Nanobody variants against a Burkholderia NTP pyrophosphohydrolase

Target, NTP pyrophosphohydrolase from Burkholderia: MKERATVLCRRGDRILLVARLHARWALPGGRPKPGESLSDAARRELAEETGLVCRNLRYLFRAAGKHKLHHVFLADLDAHAIARPSREIAHCAWFDRLVIASIDCSNPTPAIVELALDMTRIAPPVTFMIHVEAA

Starting nanobody, numbered sequentially rather than by an antibody scheme: EVQLVESGGGVVQPGGSLRLSCAASGSTFILLSVYWYRQAAGIERELIATIFGSGTRAYVDSVKGRFTISRDNSENTMYLQMNSLRAEDTGLYYCAATVLLRGELEPYWGQGTLVTVSS

Computed backbone of the complex, before any changes:
């Protein structure tokens, strides 16, 4: 299973998603390069895909989907930072948590978003990995 | 205000099964994400299973394949079917939820139901 750094950018209850042309919405992220840490990959992919530079990253959890193991990071962004699609990303948009279930997202994306947002409201356990069932 | 109440805990032999229930009641509300946690003596409370607002389910390694989470939205009740129980499954089982109430997202916890797996 391929490992990926996956980045959650939050503004209140809104989450940044990205999409390649003709593709489903997903969280920003990608695979680490040889020798690159997952946190460095998270920062790099966020910047490459959206132009965003985060102040801090916080590791949240691992989520196993069908094809990828997502290492999920919470990015601390300036409140006025503007995402711009870059590289192979055609679209960036902020979605309300309540809307994400109704838009065309990659398989684990809605589950990752809901769990990440709930970790600040429901006391999460120590570091864990969850397996997300296919929709 | 919303209340979560667990039931179905008890004493069972290794290899046995139990079905836990978590009933939500209160004023007009919507259950979004619902979670099962467990806490063994001397250990921090751990997430074990989740069912999201979308209906998608997720499990931790230690219960995957043995436990099944489900929900009945018409009854505002969530279930945890626990099969092939082991001694290490002993603990206090809590349900928790993110609830939309009066336009606000609020966390709620149940009181817990005790599961003892002992020969």
């Amino acid at each position: 299973m391929k490992e990926r750094a996956t980045v959650l950018c939050r503004r209140g209850d809104r989450i940044l998603l990205v999409a390649r042309l003709h593709a489903r919405w997903a969280l920003p992220g990608g695979r680490p390069k040889p020798g690159e840490s997952l946190s460095d990959a998270a920062r790099r992919e966020l910047a490459e895909e959206t132009g965003l530079v985060c102040r801090n990253l916080r590791y949240l959890f691992r989520a196993a989907g069908k094809h990828k193991l997502h290492h999920v990071f919470l990015a601390d962004l300036d409140a006025h930072a503007i995402a711009r699609p870059s590289r192979e990303i055609a679209h960036c948009a902020w979605f309300d948590r309540l809307v994400i279930a109704s838009i065309d997202c990659s398989n684990p994306t809605p589950a990752i978003v809901e769990l990440a947002l709930d970790m600040t409201r429901i006391a999460p356990p120590v570091t864990f990995m969850i397996h997300v069932e296919a929709a | 205000e919303v209340q979560l109440v667990e039931s179905g805990g008890g004493v069972v032999q290794p290899g046995g099964s139990l079905r836990l229930s978590c009933a939500a009641s209160g004023s007009t509300f919507i259950l979004l994400s619902v979670y099962w946690y467990r806490q063994a003596a001397g250990i921090e409370r751990e997430l074990i299973a989740t069912i999201f607002g979308s209906g998608t389910r997720a499990y931790v390694d230690s219960v995957k394949g043995r436990f099944t989470i489900s929900r009945d939205n018409s009854e505002n009740t969530m279930y945890l079917q626990m099969n092939s129980l082991r001694a290490e499954d002993t603990g206090l089982y809590y349900c928790a939820a993110t609830v939309l109430l009066r336009g606000e997202l609020e966390p709620y916890w149940g009181q817990g139901t005790l599961v003892t797996v002992s020969s």

All structures and effects on binding are computed predictions, not measurements.

(1) The starting nanobody is the first template. T98H replaces a CDR3 threonine that hydrogen-bonds to target D118. Predicted binding is much weaker. The mutant cannot be placed reliably on the target, perhaps because the imidazole ring is too large for this site.

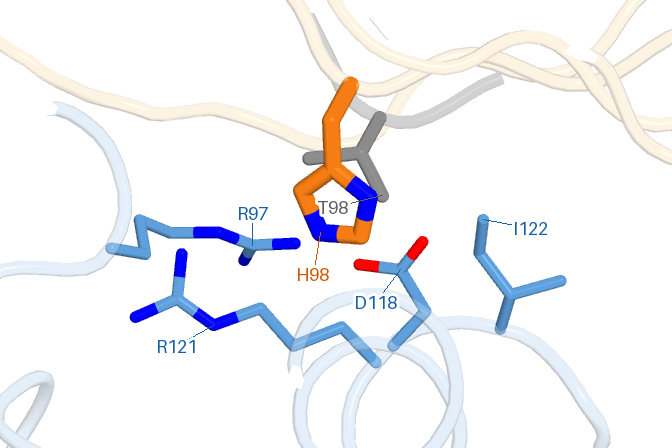
T98H near target D118 and I122, with the old side chain gray, the new one orange and target residues blue. In every panel, a dashed line is a polar contact in that particular model; only those that persist from model to model count as bonds in the text.

(2) S33K changes a CDR1 serine that hydrogen-bonds to target R97 and E114. The replacement is predicted to destabilize the complex severely. No convincing binding mode emerges; a long, positive side chain may be crowded here and repelled by target R97.

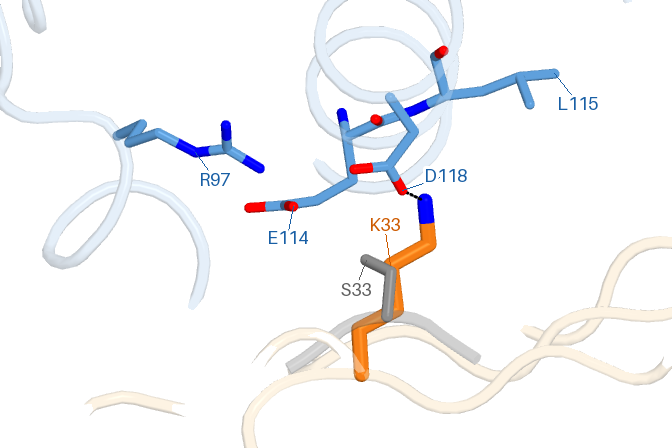
S33K with target R97, E114, L115 and D118.

(3) L105I alters a CDR3 leucine that only grazes target D13, R97 and R121. Computed binding goes up, and this mutant becomes the template. I105 rests against target L98 and R121, suggesting that its different branching suits the surface better. Binder Y35 also gains contact with target M119, while binder S33 loses its hydrogen bond to target R97.

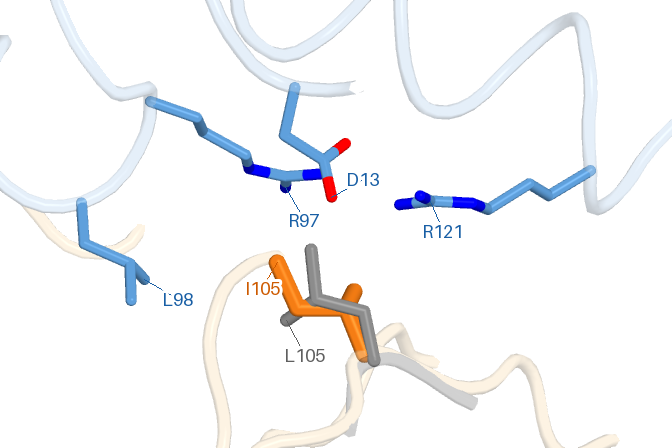
L105I with target D13, R97, L98 and R121.

(4) T98I and I105W are combined. In the template, T98 hydrogen-bonds to target R97 and D118 and touches I122, while I105 contacts target L98 and R121. The pair is predicted to improve binding, and both replacements enter the template. I98 gives up the hydrogen bonds but still lies against target D118 and I122. W105 spreads across target D13, R97, L98, L117 and R121, and its backbone hydrogen-bonds to R121. Greater burial of nonpolar surface is a plausible cause, although neither replacement can be credited alone.

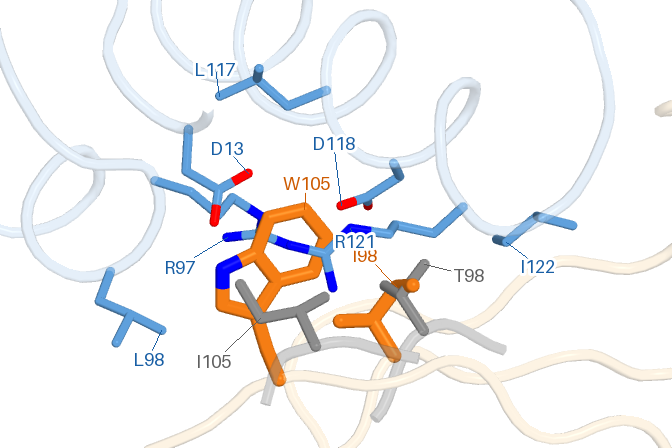
T98I and I105W with target D13, R97, L98, D118, R121 and I122.

(5) F52K and R57D both fall in CDR2. F52 covers target A111, E114 and L115, and R57 holds target E133 through a salt bridge and backbone hydrogen bonding. Computed binding drops sharply, and no dependable complex is obtained. Lysine may bury a charge on a largely nonpolar patch and aspartate may repel target E133, but their effects are not separated.

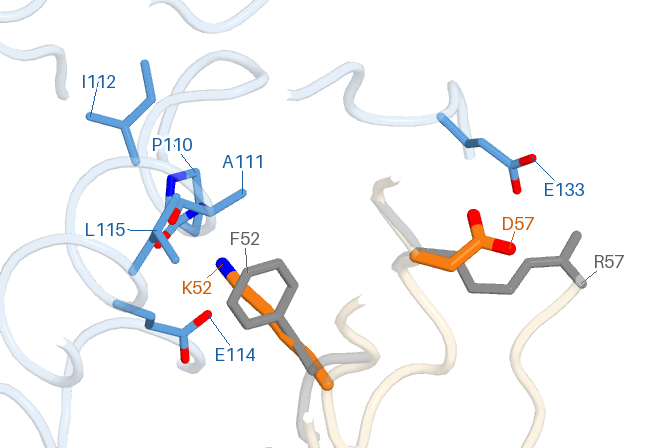
F52K and R57D laid onto the template's pose, with target A111, E114, L115 and E133.

(6) S33W is paired with Y59N. S33 now hydrogen-bonds to target R97 and D118; Y59, in CDR2, pairs its backbone with that of target H131 and leans on E133. This mutant underperforms by a wide margin in silico, and its position on the target is uncertain. Crowding at binder position 33 would agree with S33K, though losing the tyrosine ring may contribute.

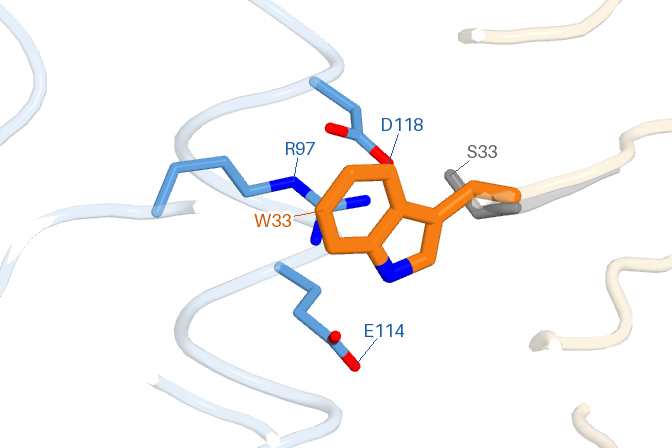
S33W laid onto the template's pose, with target R97, E114 and D118.

(7) A58V and Y59F change adjacent CDR2 residues. A58 sits against target I130 and V132, and Y59 engages target H131 and E133. Predicted binding is weaker. F59 preserves the tyrosine's contacts, whereas V58 loses target V132, and binder R57 and D61 lose packing nearby. Valine may be too bulky for a close approach to the target strand.

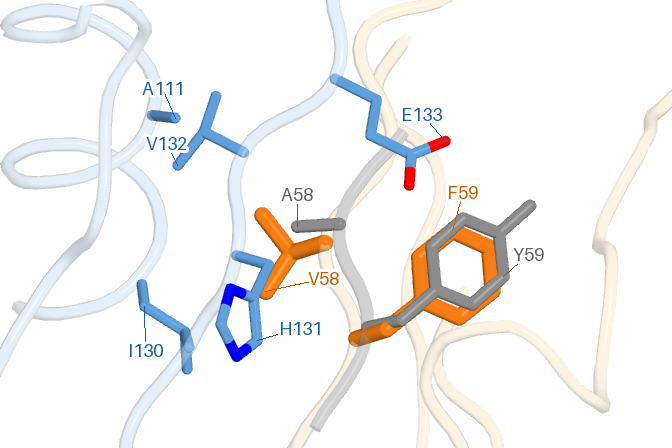
A58V and Y59F with target I130, H131, V132 and E133.

(8) Y59F next accompanies G103D. Y59 lies along target H131 and E133, while G103, in CDR3, merely brushes target L98. Computed binding is essentially unchanged, and the template is retained. Both new residues behave like the old ones. The tyrosine hydroxyl thus seems dispensable, which points to A58V as the likelier cause of the loss in mutant 7.

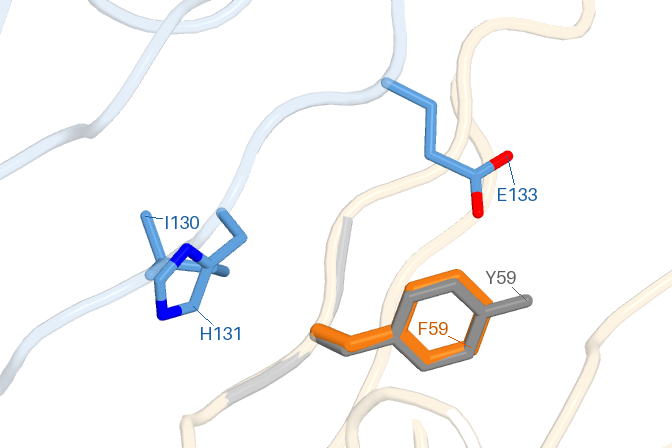
Y59F with target I130, H131 and E133.

(9) F52W enlarges the ring that covers target A111, E114 and L115. It is predicted neither to improve nor to impair binding appreciably, and is not kept. W52 meets the same residues, so the extra bulk appears to be tolerated without benefit.

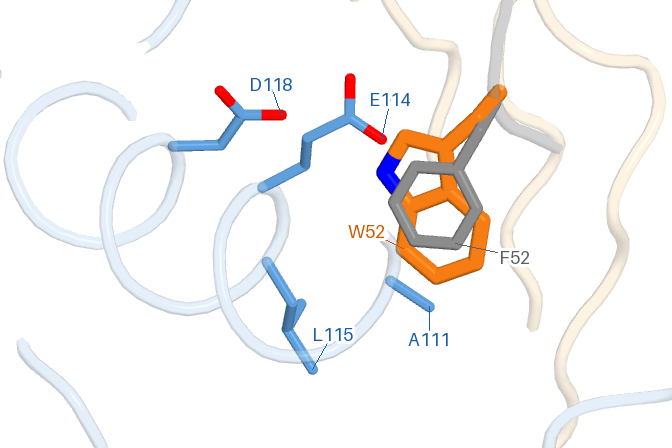
F52W with target A111, E114, L115 and D118.

(10) G103L adds a nonpolar side chain where glycine scarcely reaches target L98. The mutant performs about as well as the template in silico, and glycine stays. L103 makes no consistent contact with the target. Together with G103D, this suggests that the position lies outside the working interface.

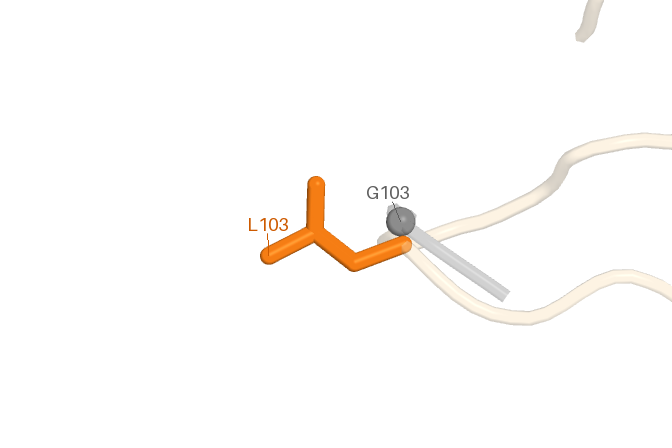
G103L, with no target residue close enough to be drawn.

(11) Y35E is combined with T50L. Y35, in CDR1, lies across target L115, D118, M119 and I122 and hydrogen-bonds to D118; T50, in CDR2, has only marginal contact with target I130. The pair is predicted to impair binding greatly, and no trustworthy arrangement results. Glutamate removes the ring and probably repels target D118, but the larger leucine could also interfere.

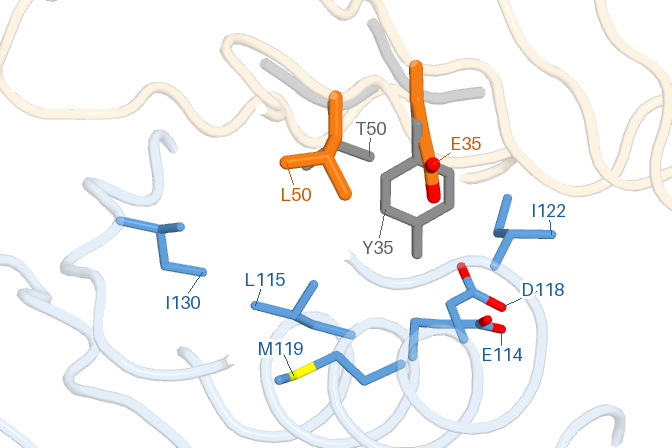
Y35E and T50L with target L115, D118, M119, I122 and I130.

(12) L32I and Y59K are made together. L32, in CDR1, lightly touches target R97 and L98, and Y59 contacts target H131 and E133. Computed binding goes down. I32 remains peripheral, while K59 keeps the backbone pairing and forms a salt bridge with target E133. Binder S33, L100 and W105 lose contacts with target R97, L98 and D13, respectively. The salt bridge may not make up for the lost ring, or I32 may disturb the neighboring loops.

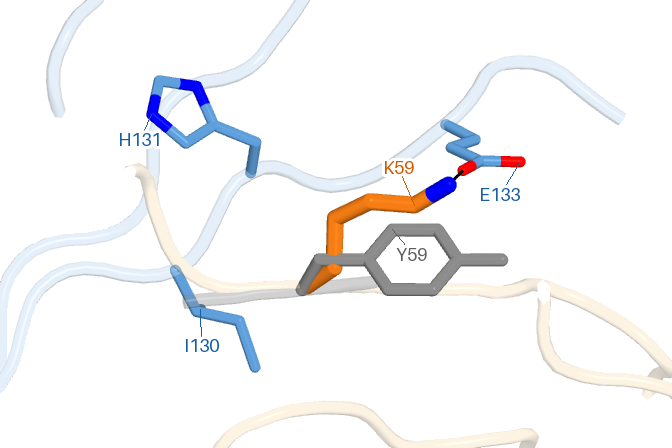
Y59K with target I130, H131 and E133.

(13) F52L substitutes an aliphatic side chain for the ring over target A111, E114 and L115. The replacement is predicted to stabilize the complex and joins the template. L52 keeps the same partners. In the framework, Y37 gains a hydrogen bond to the backbone of target I122 and contact with P124, and binder E44 reaches target P125, although binder S33 and L100 lose contacts. The smaller side chain may let the nanobody settle with its framework closer to the target.

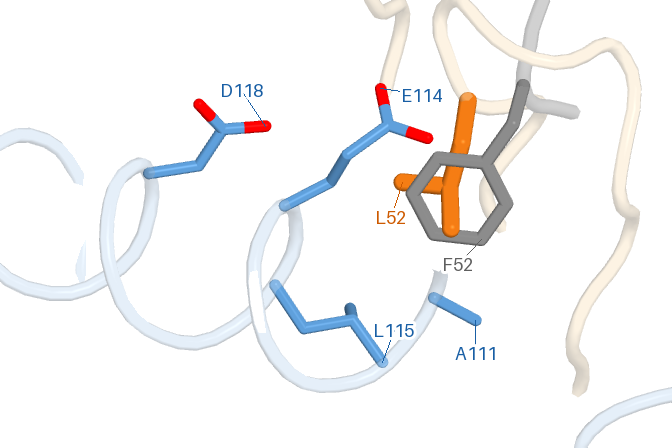
F52L with target A111, E114, L115 and D118.

(14) P107D replaces a CDR3 proline that rests on target R121. Predicted binding stays about level, and the template is unchanged. D107 forms a salt bridge with target R121 and touches I122, while binder W105 loses packing against target D13. The cost of desolvating the charges may offset their attraction.

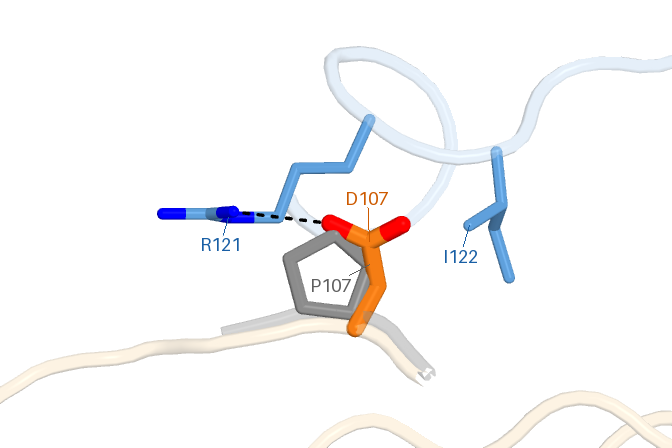
P107D with target R121 and I122.

(15) Y35R replaces the tyrosine that hydrogen-bonds to target D118 and also contacts L115, M119 and I122. Computed binding falls steeply, with no well-defined complex. Although its charge complements target D118, arginine probably cannot reproduce the ring's fit among the surrounding nonpolar residues.

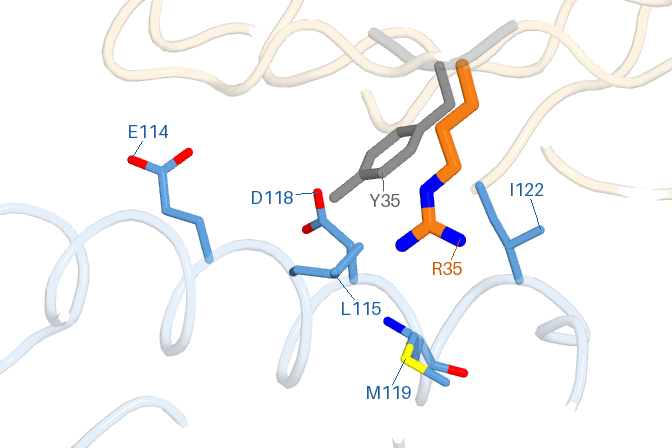
Y35R with target L115, D118, M119 and I122.

(16) Y35W exchanges that same tyrosine, seated on target L115, D118, M119 and I122, for a larger aromatic residue. Predicted binding is far weaker. W35 touches the same residues but lacks the hydrogen bond to target D118, and the framework contacts gained with F52L disappear. Both the size and the hydroxyl of tyrosine are therefore likely to matter.

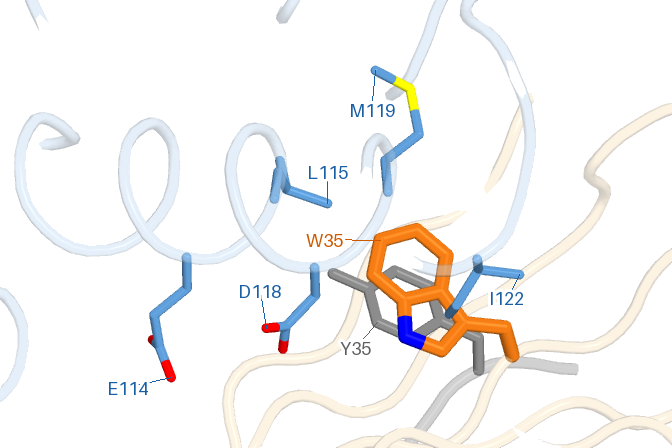
Y35W with target L115, D118, M119 and I122.

(17) P107G removes the proline ring that meets target R121. Computed binding hardly moves, so proline is retained. G107 only skims target R121 and I122, but binder A96 and I98 gain contacts with these residues and may compensate. As with P107D, proline appears inessential.

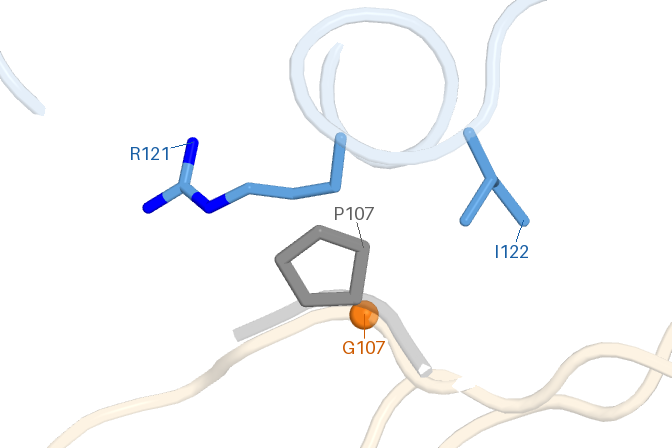
P107G with target R121 and I122.

(18) Y59F is combined with I98A. Y59 contacts target H131 and E133, and I98 presses against target D118 and I122. The mutant underperforms the template in silico. F59 maintains its contacts, but A98 hardly reaches the target, and the framework contacts gained with F52L are lost. Because Y59F is tolerated in mutant 8, the shortened side chain at binder position 98 is the more probable cause.

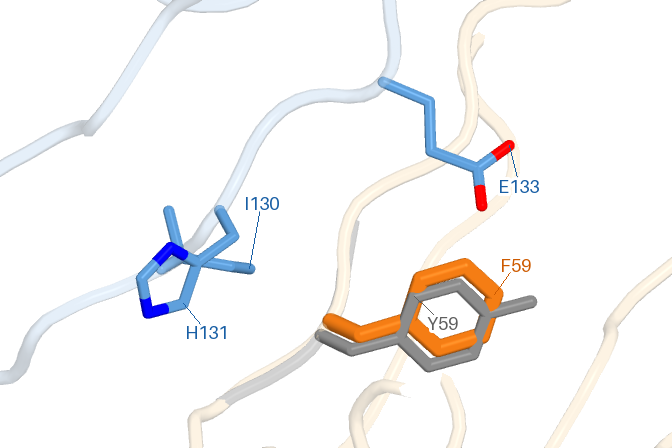
Y59F beside target I130, H131 and E133.

The best design of the series is mutant 13. It carries F52L, T98I and L105W relative to the starting nanobody, and its predicted binding is much stronger, with a confidently modelled interface.

Its sequence is: EVQLVESGGGVVQPGGSLRLSCAASGSTFILLSVYWYRQAAGIERELIATILGSGTRAYVDSVKGRFTISRDNSENTMYLQMNSLRAEDTGLYYCAAIVLLRGEWEPYWGQGTLVTVSS

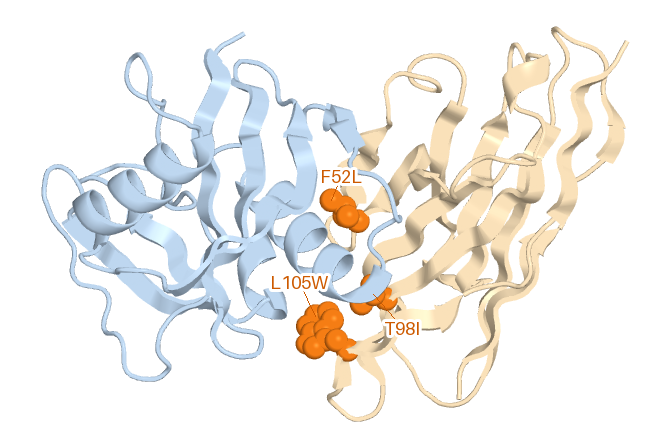
The whole final complex, with the target pale blue, the binder pale orange and the side chains that differ from the start as orange spheres.

The predictions favor a binder that covers the target's helical surface from A111 to I122 with closely fitted, mostly nonpolar side chains. Binder position 35 calls for tyrosine, which combines packing with a hydrogen bond to target D118. Leucine is preferred to an aromatic ring at binder position 52, and a small serine suits position 33. Binder I98 and W105 are favored as a pair, the former against target D118 and I122 and the latter across target D13, R97 and L98.

Beyond the helix, binder R57 and Y59 pair their backbones with target E133 and H131. The favored pattern is arginine at 57, a small residue at 58 and an aromatic ring at 59, although this rests on combined replacements. Framework residues Y37, E44, L47 and W109 extend the modelled interface from target I122 to F128.

The predictions argue against long or bulky residues at binder position 33, charged residues or tryptophan at 35, histidine and probably alanine at 98, and the combination of lysine at 52 with aspartate at 57. Positions 103 and 107 tolerate the replacements tried, but even a new salt bridge at 107 brings no computed gain in binding.